Scientist: The target is an HTH araC/xylS-type domain-containing protein from Bacteroidota.

Its sequence is: MGQVIHIDDADSNKHANRIQLFESIYKNLEMGYSPENLEYTSFCFQYFLASIQYQTQFRESNRIQVDNIIQDIIIFMKDNLENNINLDDISAHFSYSKSHLINLFKQKTSYPPMVYYNQLRMQRACSYLQFTLLKIKEIAFKLHFYDPFHFSKAFTREMKMSPQEYRKKYQK

The starting minibinder is: MPKTKKELRKEHRKRFKKNYPETYRYAKSLKKQIKKNKNLSPSTKKKYLRGIKLGLRLAQGAPAGGELTKEEFKKEVKKL

Predicted starting complex, target first:
Amino acid sequence: MGQVIHIDDADSNKHANRIQLFESIYKNLEMGYSPENLEYTSFCFQYFLASIQYQTQFRESNRIQVDNIIQDIIIFMKDNLENNINLDDISAHFSYSKSHLINLFKQKTSYPPMVYYNQLRMQRACSYLQFTLLKIKEIAFKLHFYDPFHFSKAFTREMKMSPQEYRKKYQK
Amino acid sequence: MPKTKKELRKEHRKRFKKNYPETYRYAKSLKKQIKKNKNLSPSTKKKYLRGIKLGLRLAQGAPAGGELTKEEFKKEVKKL
């Protein structure tokens, strides 16, 4: 599981820590190169190396920036579940080529953008079935399916039961 | 003839490599990784490589040998 960490905050804290670390090494070595002082220096230097390795391999700016962009794309999808957007709409909104958008989104979410968007539409459909009295036809219309048959078919494929069965089982 | 500063640093580096081979190898490997990293800006690469170099100088005896004065060290450490 990845953790989102803002690069600017991490860099600022690590800069101050690195200064203190190197200052302590210098002070110890001014007193001499005893085995204890050299061991201390080696451990401190290893900590510095590990902090740099973490920055270069696991907390790169691209990873943090990618996480932010993916969150923005998902928010845009959620705000437009009833507006029938397509890949061109997302591509234009974020100023990415379609191929770049697909690759970037798949890398982080494991799904192509339009597959993910359709899953969100099905989740919205589940909410309508569970918490409202909207007819299947009305739900299909709100989510911009061609007709209730296509909606029911897509819903059944994703949820492994019909919209009517879902409502019967889960309606609040 | 007395040894130059350069010859003394070479001797100190050999001693560190002998006594702390995994730390030395880690520093060497990380320098290679940083140089090849396409996601780091040139200024970030320079900062990291400078820090690794400073760490090696300290580990290799520069303070006690006069090879890095306190004033020089203070200037270098602020570049991290």

Colleague: All the structures and binding effects here are computed, and none is measured.

Scientist: The binder's Phe73, in helix 4, lies against the target's Phe22, Glu23 and Tyr26. Evaluate F73W: better binder, worse, or equivalent?

Colleague: Worse, by prediction. Tryptophan keeps Phe22 and Tyr26 but loses Glu23, and the binder's Tyr20 lets go of the target's Leu38 and Glu39. The larger ring may shift how the binder sits. The parent sequence, meaning the best so far, stays as it is.

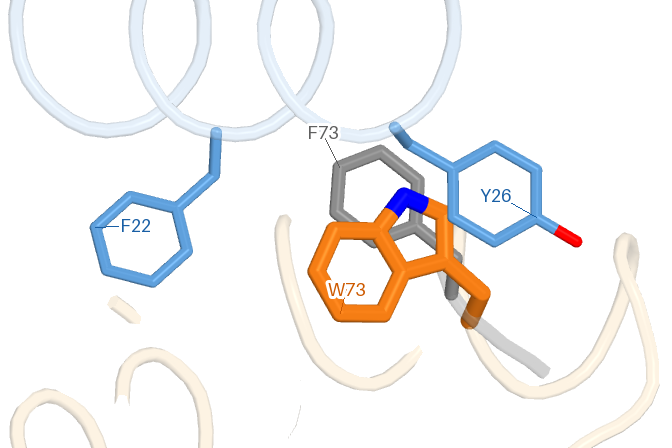
F73W near the target's Phe22 and Tyr26, with the old binder overlaid on the new pose; close-ups show the old side chain gray, the new one orange and target residues blue. Only one of the repeated predictions is pictured each time, with dashes for its possible hydrogen bonds; a bond that most other predictions lack is treated as absent in the text.

Scientist: Ala27, in binder helix 2, touches the target's Phe45 and Leu49. Does A27M reduce binding?

Colleague: Yes, the predicted drop is large, and no reliable pose emerges. Methionine suits a greasy surface, but there is probably little room beyond alanine's methyl group.

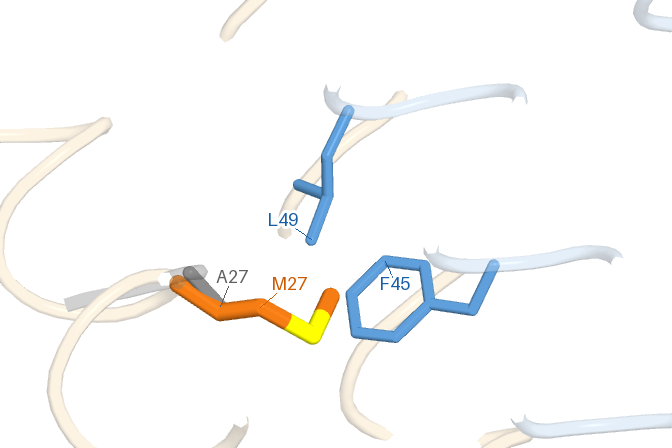
A27M, overlaid on the earlier pose, beside the target's Phe45 and Leu49.

Scientist: The binder's loop residue Asn39 rests against the target's Glu60. Does N39E bind more tightly or more loosely than the parent sequence?

Colleague: Far more loosely in the model, which cannot place the binder with confidence. A likely cause is repulsion between the new carboxylate and Glu60.

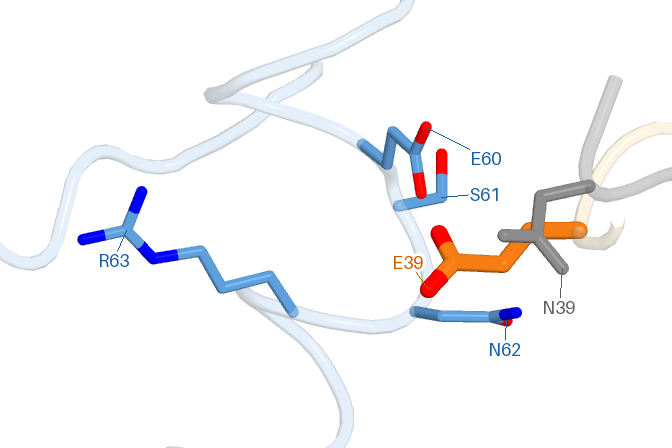
N39E, overlaid on the earlier pose, near the target's Glu60 and Arg63.

Scientist: Leu56, in binder helix 3, meets the target's Phe45. Weaker or stronger with L56I?

Colleague: Weaker, as predicted, and the pose is uncertain. Isoleucine is the same size but branches nearer the backbone, which may fit both the helix and the ring less well.

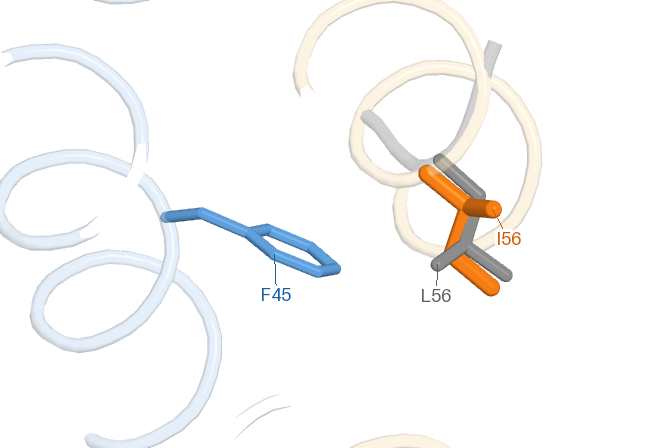
L56I beside the target's Phe45.

Scientist: The binder's C-terminal Leu80 contacts the target's Arg18 and Phe22, and its backbone hydrogen-bonds to His15. What's the outcome of L80D?

Colleague: A predicted reduction, with no dependable pose. Aspartate could in principle pair with Arg18, but losing the nonpolar cover over Phe22 probably matters more.

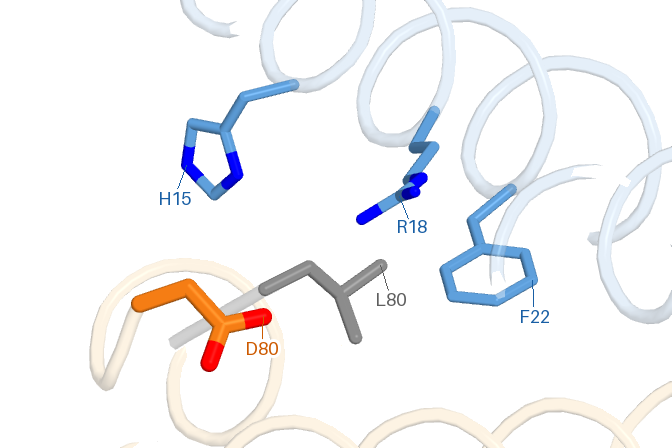
L80D with the target's His15, Arg18 and Phe22.

Scientist: Back to the binder's Phe73, against the target's Phe22, Glu23 and Tyr26. Is F73A better, worse, or equivalent?

Colleague: Much worse in the prediction, and the binder finds no settled position. Alanine presumably leaves a gap between the target's rings. With tryptophan also losing, this site seems to need a particular size.

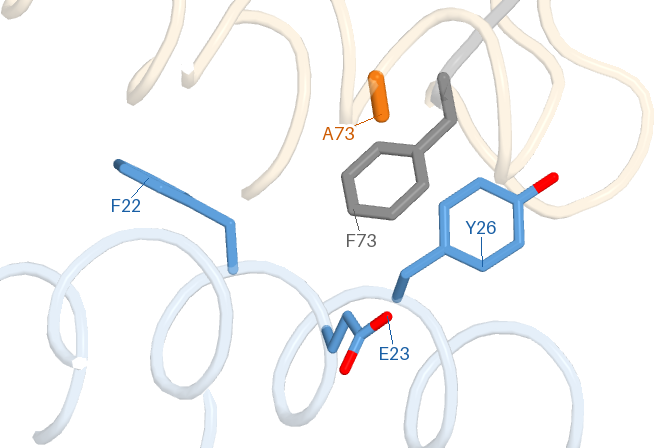
F73A with the target's Phe22, Glu23 and Tyr26.

Scientist: Leu58, in binder helix 3, nestles among the target's Phe22, Ile25 and Tyr26. Does L58W reduce binding?

Colleague: Yes, sharply, according to the model, and there is no trustworthy pose. Leucine probably fills this hollow already, leaving too little space for an indole.

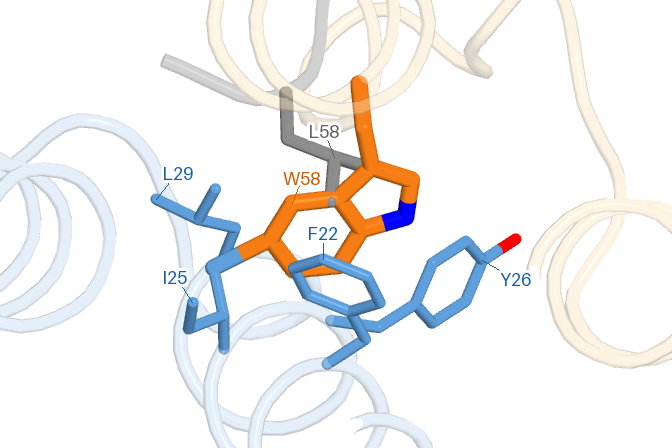
L58W among the target's Phe22, Ile25, Tyr26 and Leu29.

Scientist: The binder's Ile52, also in helix 3, leans on the target's Leu49. Is I52V tighter or looser?

Colleague: It is predicted to be far looser, with the placement unresolved. Valine is just one carbon shorter, so that extra reach may matter for meeting Leu49 or supporting the binder's own core.

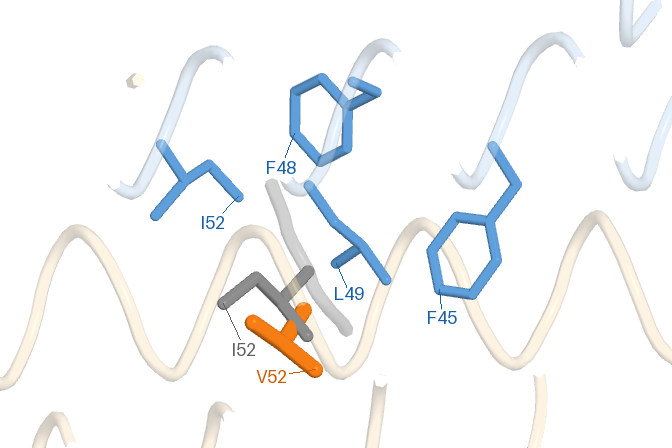
Binder change I52V near the target's Phe45, Phe48, Leu49 and Ile52.

Scientist: The binder's Gln33, in helix 2, only grazes the target's Gln53. Weaker or stronger with Q33I?

Colleague: Stronger, by prediction, so Q33I joins the parent sequence. The isoleucine merely brushes the target's Thr56, and the contacts don't explain the gain.

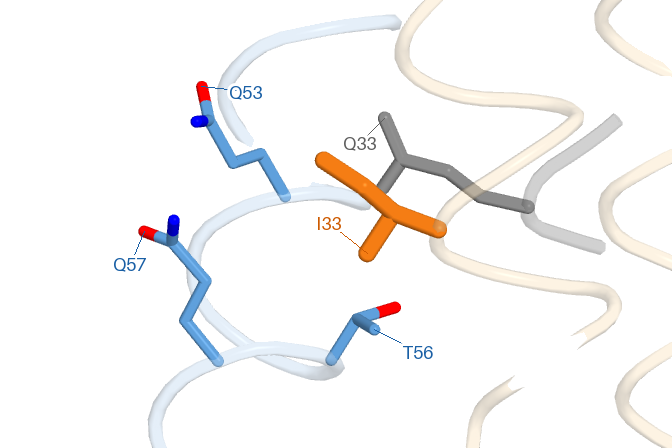
Q33I near the target's Gln53, Thr56 and Gln57.

Scientist: Tyr48, in binder helix 3, touches the target's Ile52 and hydrogen-bonds to Gln55. The binder's loop residue Thr69 skims the target's Tyr26. What's the outcome of Y48D and T69S together?

Colleague: A predicted improvement, and both are carried forward. Asp48 still touches the target's Ile52, gives up Gln55 and forms a salt bridge with Arg18. Ser69 remains marginal, while the binder's Tyr26 loses a hydrogen bond to the backbone of the target's Ala50. The charge pairing is a plausible benefit, but this design cannot apportion credit.

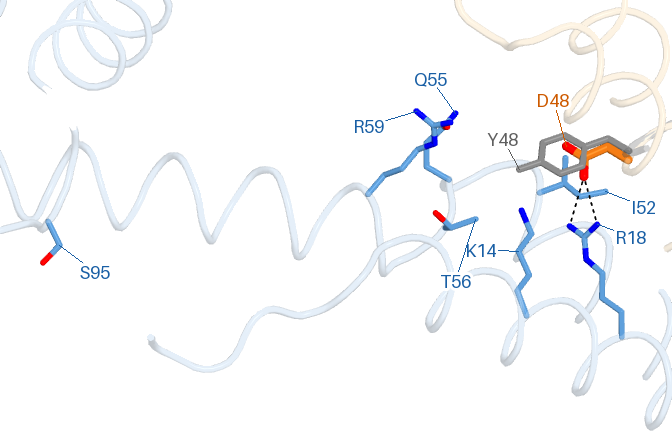
Y48D with target residues including Arg18, Ile52 and Gln55.

Scientist: The binder's Ser69 has only that glancing contact with the target's Tyr26. Evaluate S69T, with Asp48 left in place.

Colleague: A worse binder in the model, so serine does contribute in this background and stays. Threonine makes the same faint contact. Elsewhere, binder Asn37, Pro63 and Ala64 gain contacts, while His12 and Arg15 lose their hold on the target's Tyr33 and Leu38. The extra methyl may act indirectly, through the loop's shape.

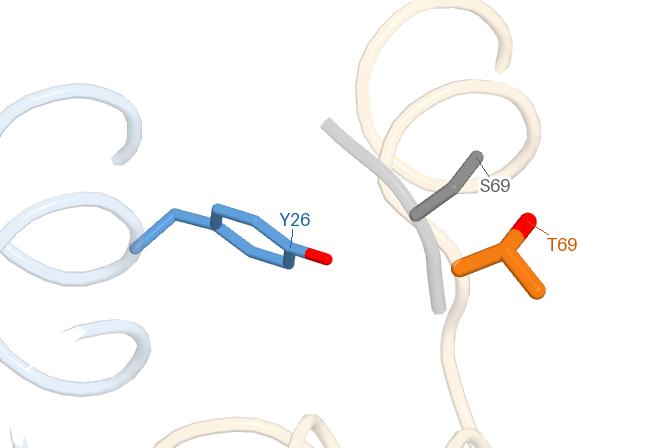
S69T beside the target's Tyr26.

Scientist: In the current parent sequence, Leu80 lies against the target's Arg18 and Phe22. Does L80I reduce binding?

Colleague: No, predicted binding holds about level, and leucine stays. Isoleucine keeps both contacts and adds a backbone hydrogen bond to the target's His15, and binder Tyr26 regains its bond to Ala50. Given the aspartate result, nonpolar character seems more important here than branching.

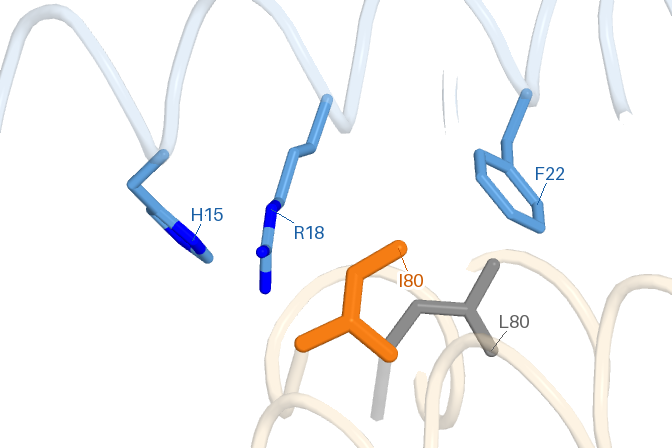
L80I with the target's His15, Arg18 and Phe22.

Scientist: Ala59, in binder helix 3, lightly touches the target's Tyr33, Leu38 and Thr41. Is A59G tighter or looser?

Colleague: Looser, the model predicts. Glycine stays near Leu38 and Thr41 but no longer reaches Tyr33, although binder Leu68 gains a backbone hydrogen bond to the target's Tyr26. Glycine's flexibility may weaken the helix.

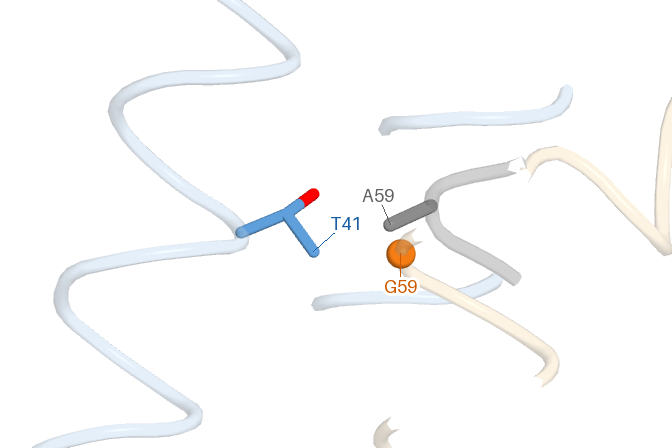
A59G near the target's Thr41.

Scientist: Take that same lightly engaged Ala59. Weaker or stronger with A59N?

Colleague: Weaker in the prediction, even though asparagine hydrogen-bonds to the target's Thr41 and meets Phe45. Burying an amide costs it contact with water, and both replacements favor helices less than alanine does, which could explain both losses.

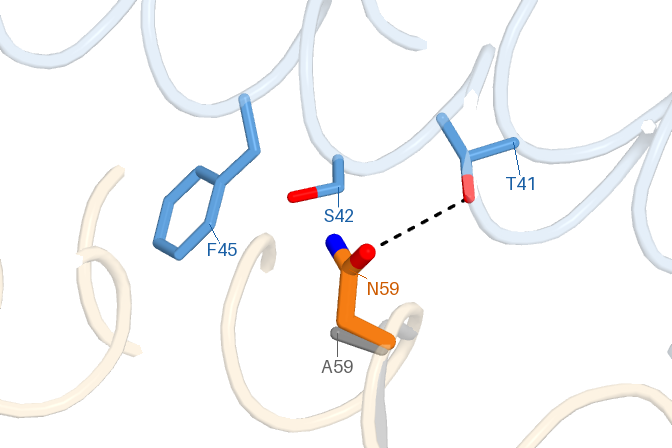
A59N with the target's Thr41, Ser42 and Phe45, the old binder overlaid on the new pose.

Scientist: Lys47, in binder helix 3, just reaches the target's Arg18. What's the outcome of K47R?

Colleague: A computed reduction. The charge is unchanged, but arginine brings it close to Arg18, where repulsion is likely. Binder Pro63 and Leu68 gain contacts, while Arg15 and Leu58 lose hydrogen bonds to the target's Tyr33.

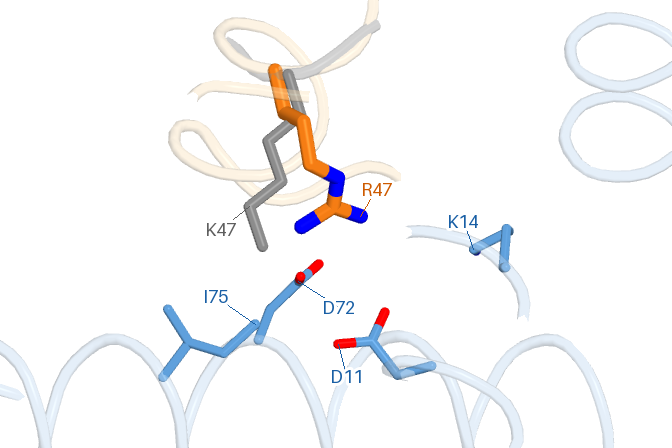
K47R near the target's Asp11, Lys14, Asp72 and Ile75, the old binder overlaid on the new pose.

Scientist: The binder's loop residue Tyr20 covers the target's Leu38, Glu39 and Ser42 and hydrogen-bonds to the Glu39 backbone. Is Y20R better, worse, or equivalent?

Colleague: Worse, as modelled. Arginine touches and hydrogen-bonds to Ser42, but loses Leu38 and forms no salt bridge with Glu39. Binder Thr23 also loses its bond to Ser42, amid other shifts. A flat ring probably covers this patch better than a flexible, charged chain.

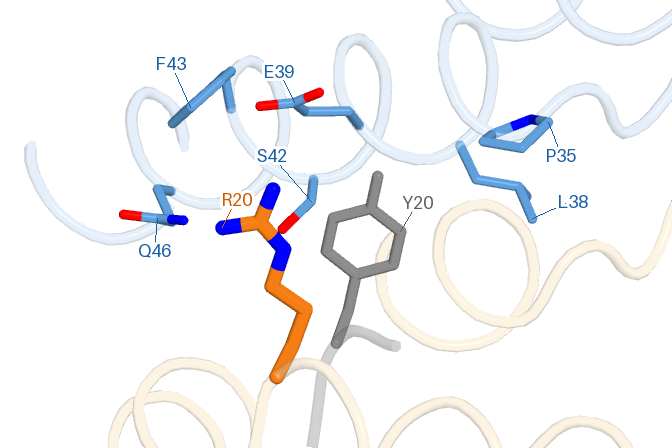
Y20R with target residues including Leu38, Glu39 and Ser42.

Scientist: The binder's Asp48 pairs with the target's Arg18 and touches its Ile52, and Phe73 sits against the target's Phe22, Glu23 and Tyr26. Do D48S and F73I together reduce binding?

Colleague: Yes, the predicted loss is large, and no convincing pose remains. Serine cannot make the salt bridge, and isoleucine lacks the ring. The other changes at position 73 make F73I suspect, but neither change is isolated here.

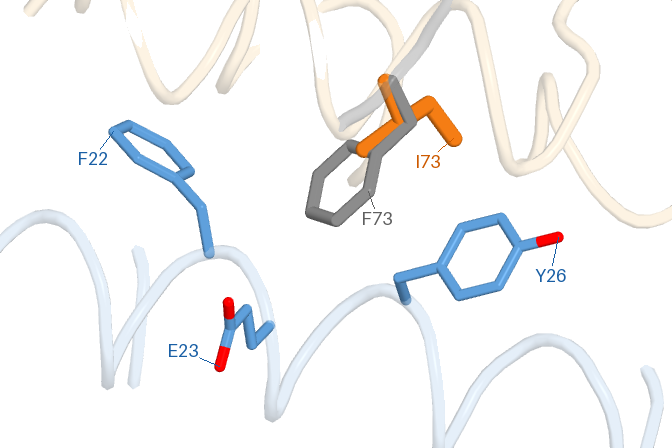
F73I with the target's Phe22, Glu23 and Tyr26.

Scientist: Pro63, in the binder loop after helix 3, rests on the target's Tyr26. Does P63I bind more tightly or more loosely?

Colleague: More tightly, by prediction, and it is kept. Isoleucine holds the target's Tyr26, extends to Leu29 and Tyr33, and makes a backbone hydrogen bond to Tyr33. Binder Leu58 loses touch with the target's Tyr26, while Leu80 gains a backbone bond to Arg18. The gain probably comes from covering more nonpolar surface, perhaps helped by a backbone freed from proline's ring.

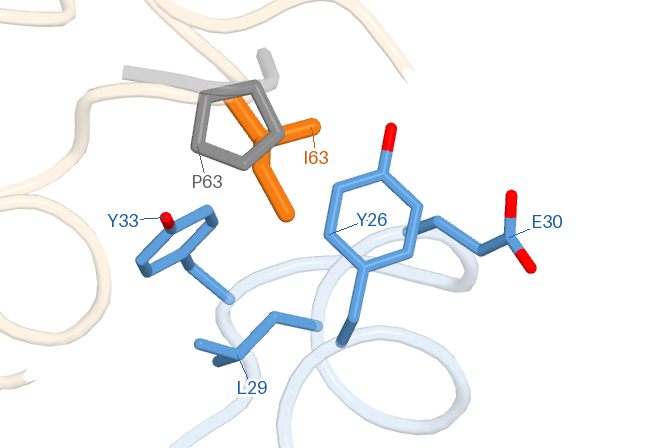
P63I with the target's Tyr26, Leu29, Glu30 and Tyr33.

Scientist: Which design comes out best overall?

Colleague: That one, carrying Q33I, Y48D, P63I and T69S. It is predicted to bind far better than the start, with a confidently modelled interface.

Its sequence is: MPKTKKELRKEHRKRFKKNYPETYRYAKSLKKIIKKNKNLSPSTKKKDLRGIKLGLRLAQGAIAGGELSKEEFKKEVKKL

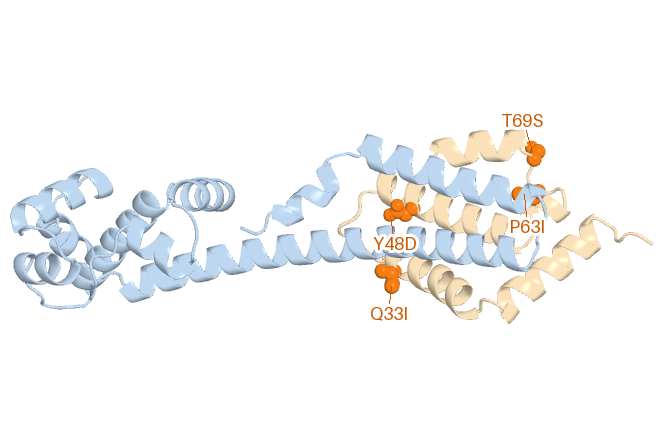
The whole final complex, with the target pale blue, the binder pale orange and side chains that differ from the start as orange spheres.

Scientist: So what does this target want from a binder?

Colleague: The predictions favor closely fitted nonpolar side chains on two patches. For the target's Phe22, Ile25, Tyr26, Leu29 and Tyr33, the binder supplies phenylalanine at 73, leucine at 58, isoleucine at 63, and leucine or isoleucine at 80. For the target's Phe45 and Leu49, it supplies a small alanine at 27, isoleucine at 52 and leucine at 56.

Around those patches, the predictions favor binder tyrosine at 20, alanine at 59, and, for less clear reasons, isoleucine at 33 and serine at 69. Aspartate at 48 complements the target's Arg18, though its separate contribution is unknown.

They argue against enlarging or trimming the snug hydrophobic residues, putting charge on the target's Phe22, or bringing like charges up to its Glu60 or Arg18. An added hydrogen bond alone is no assurance of better predicted binding.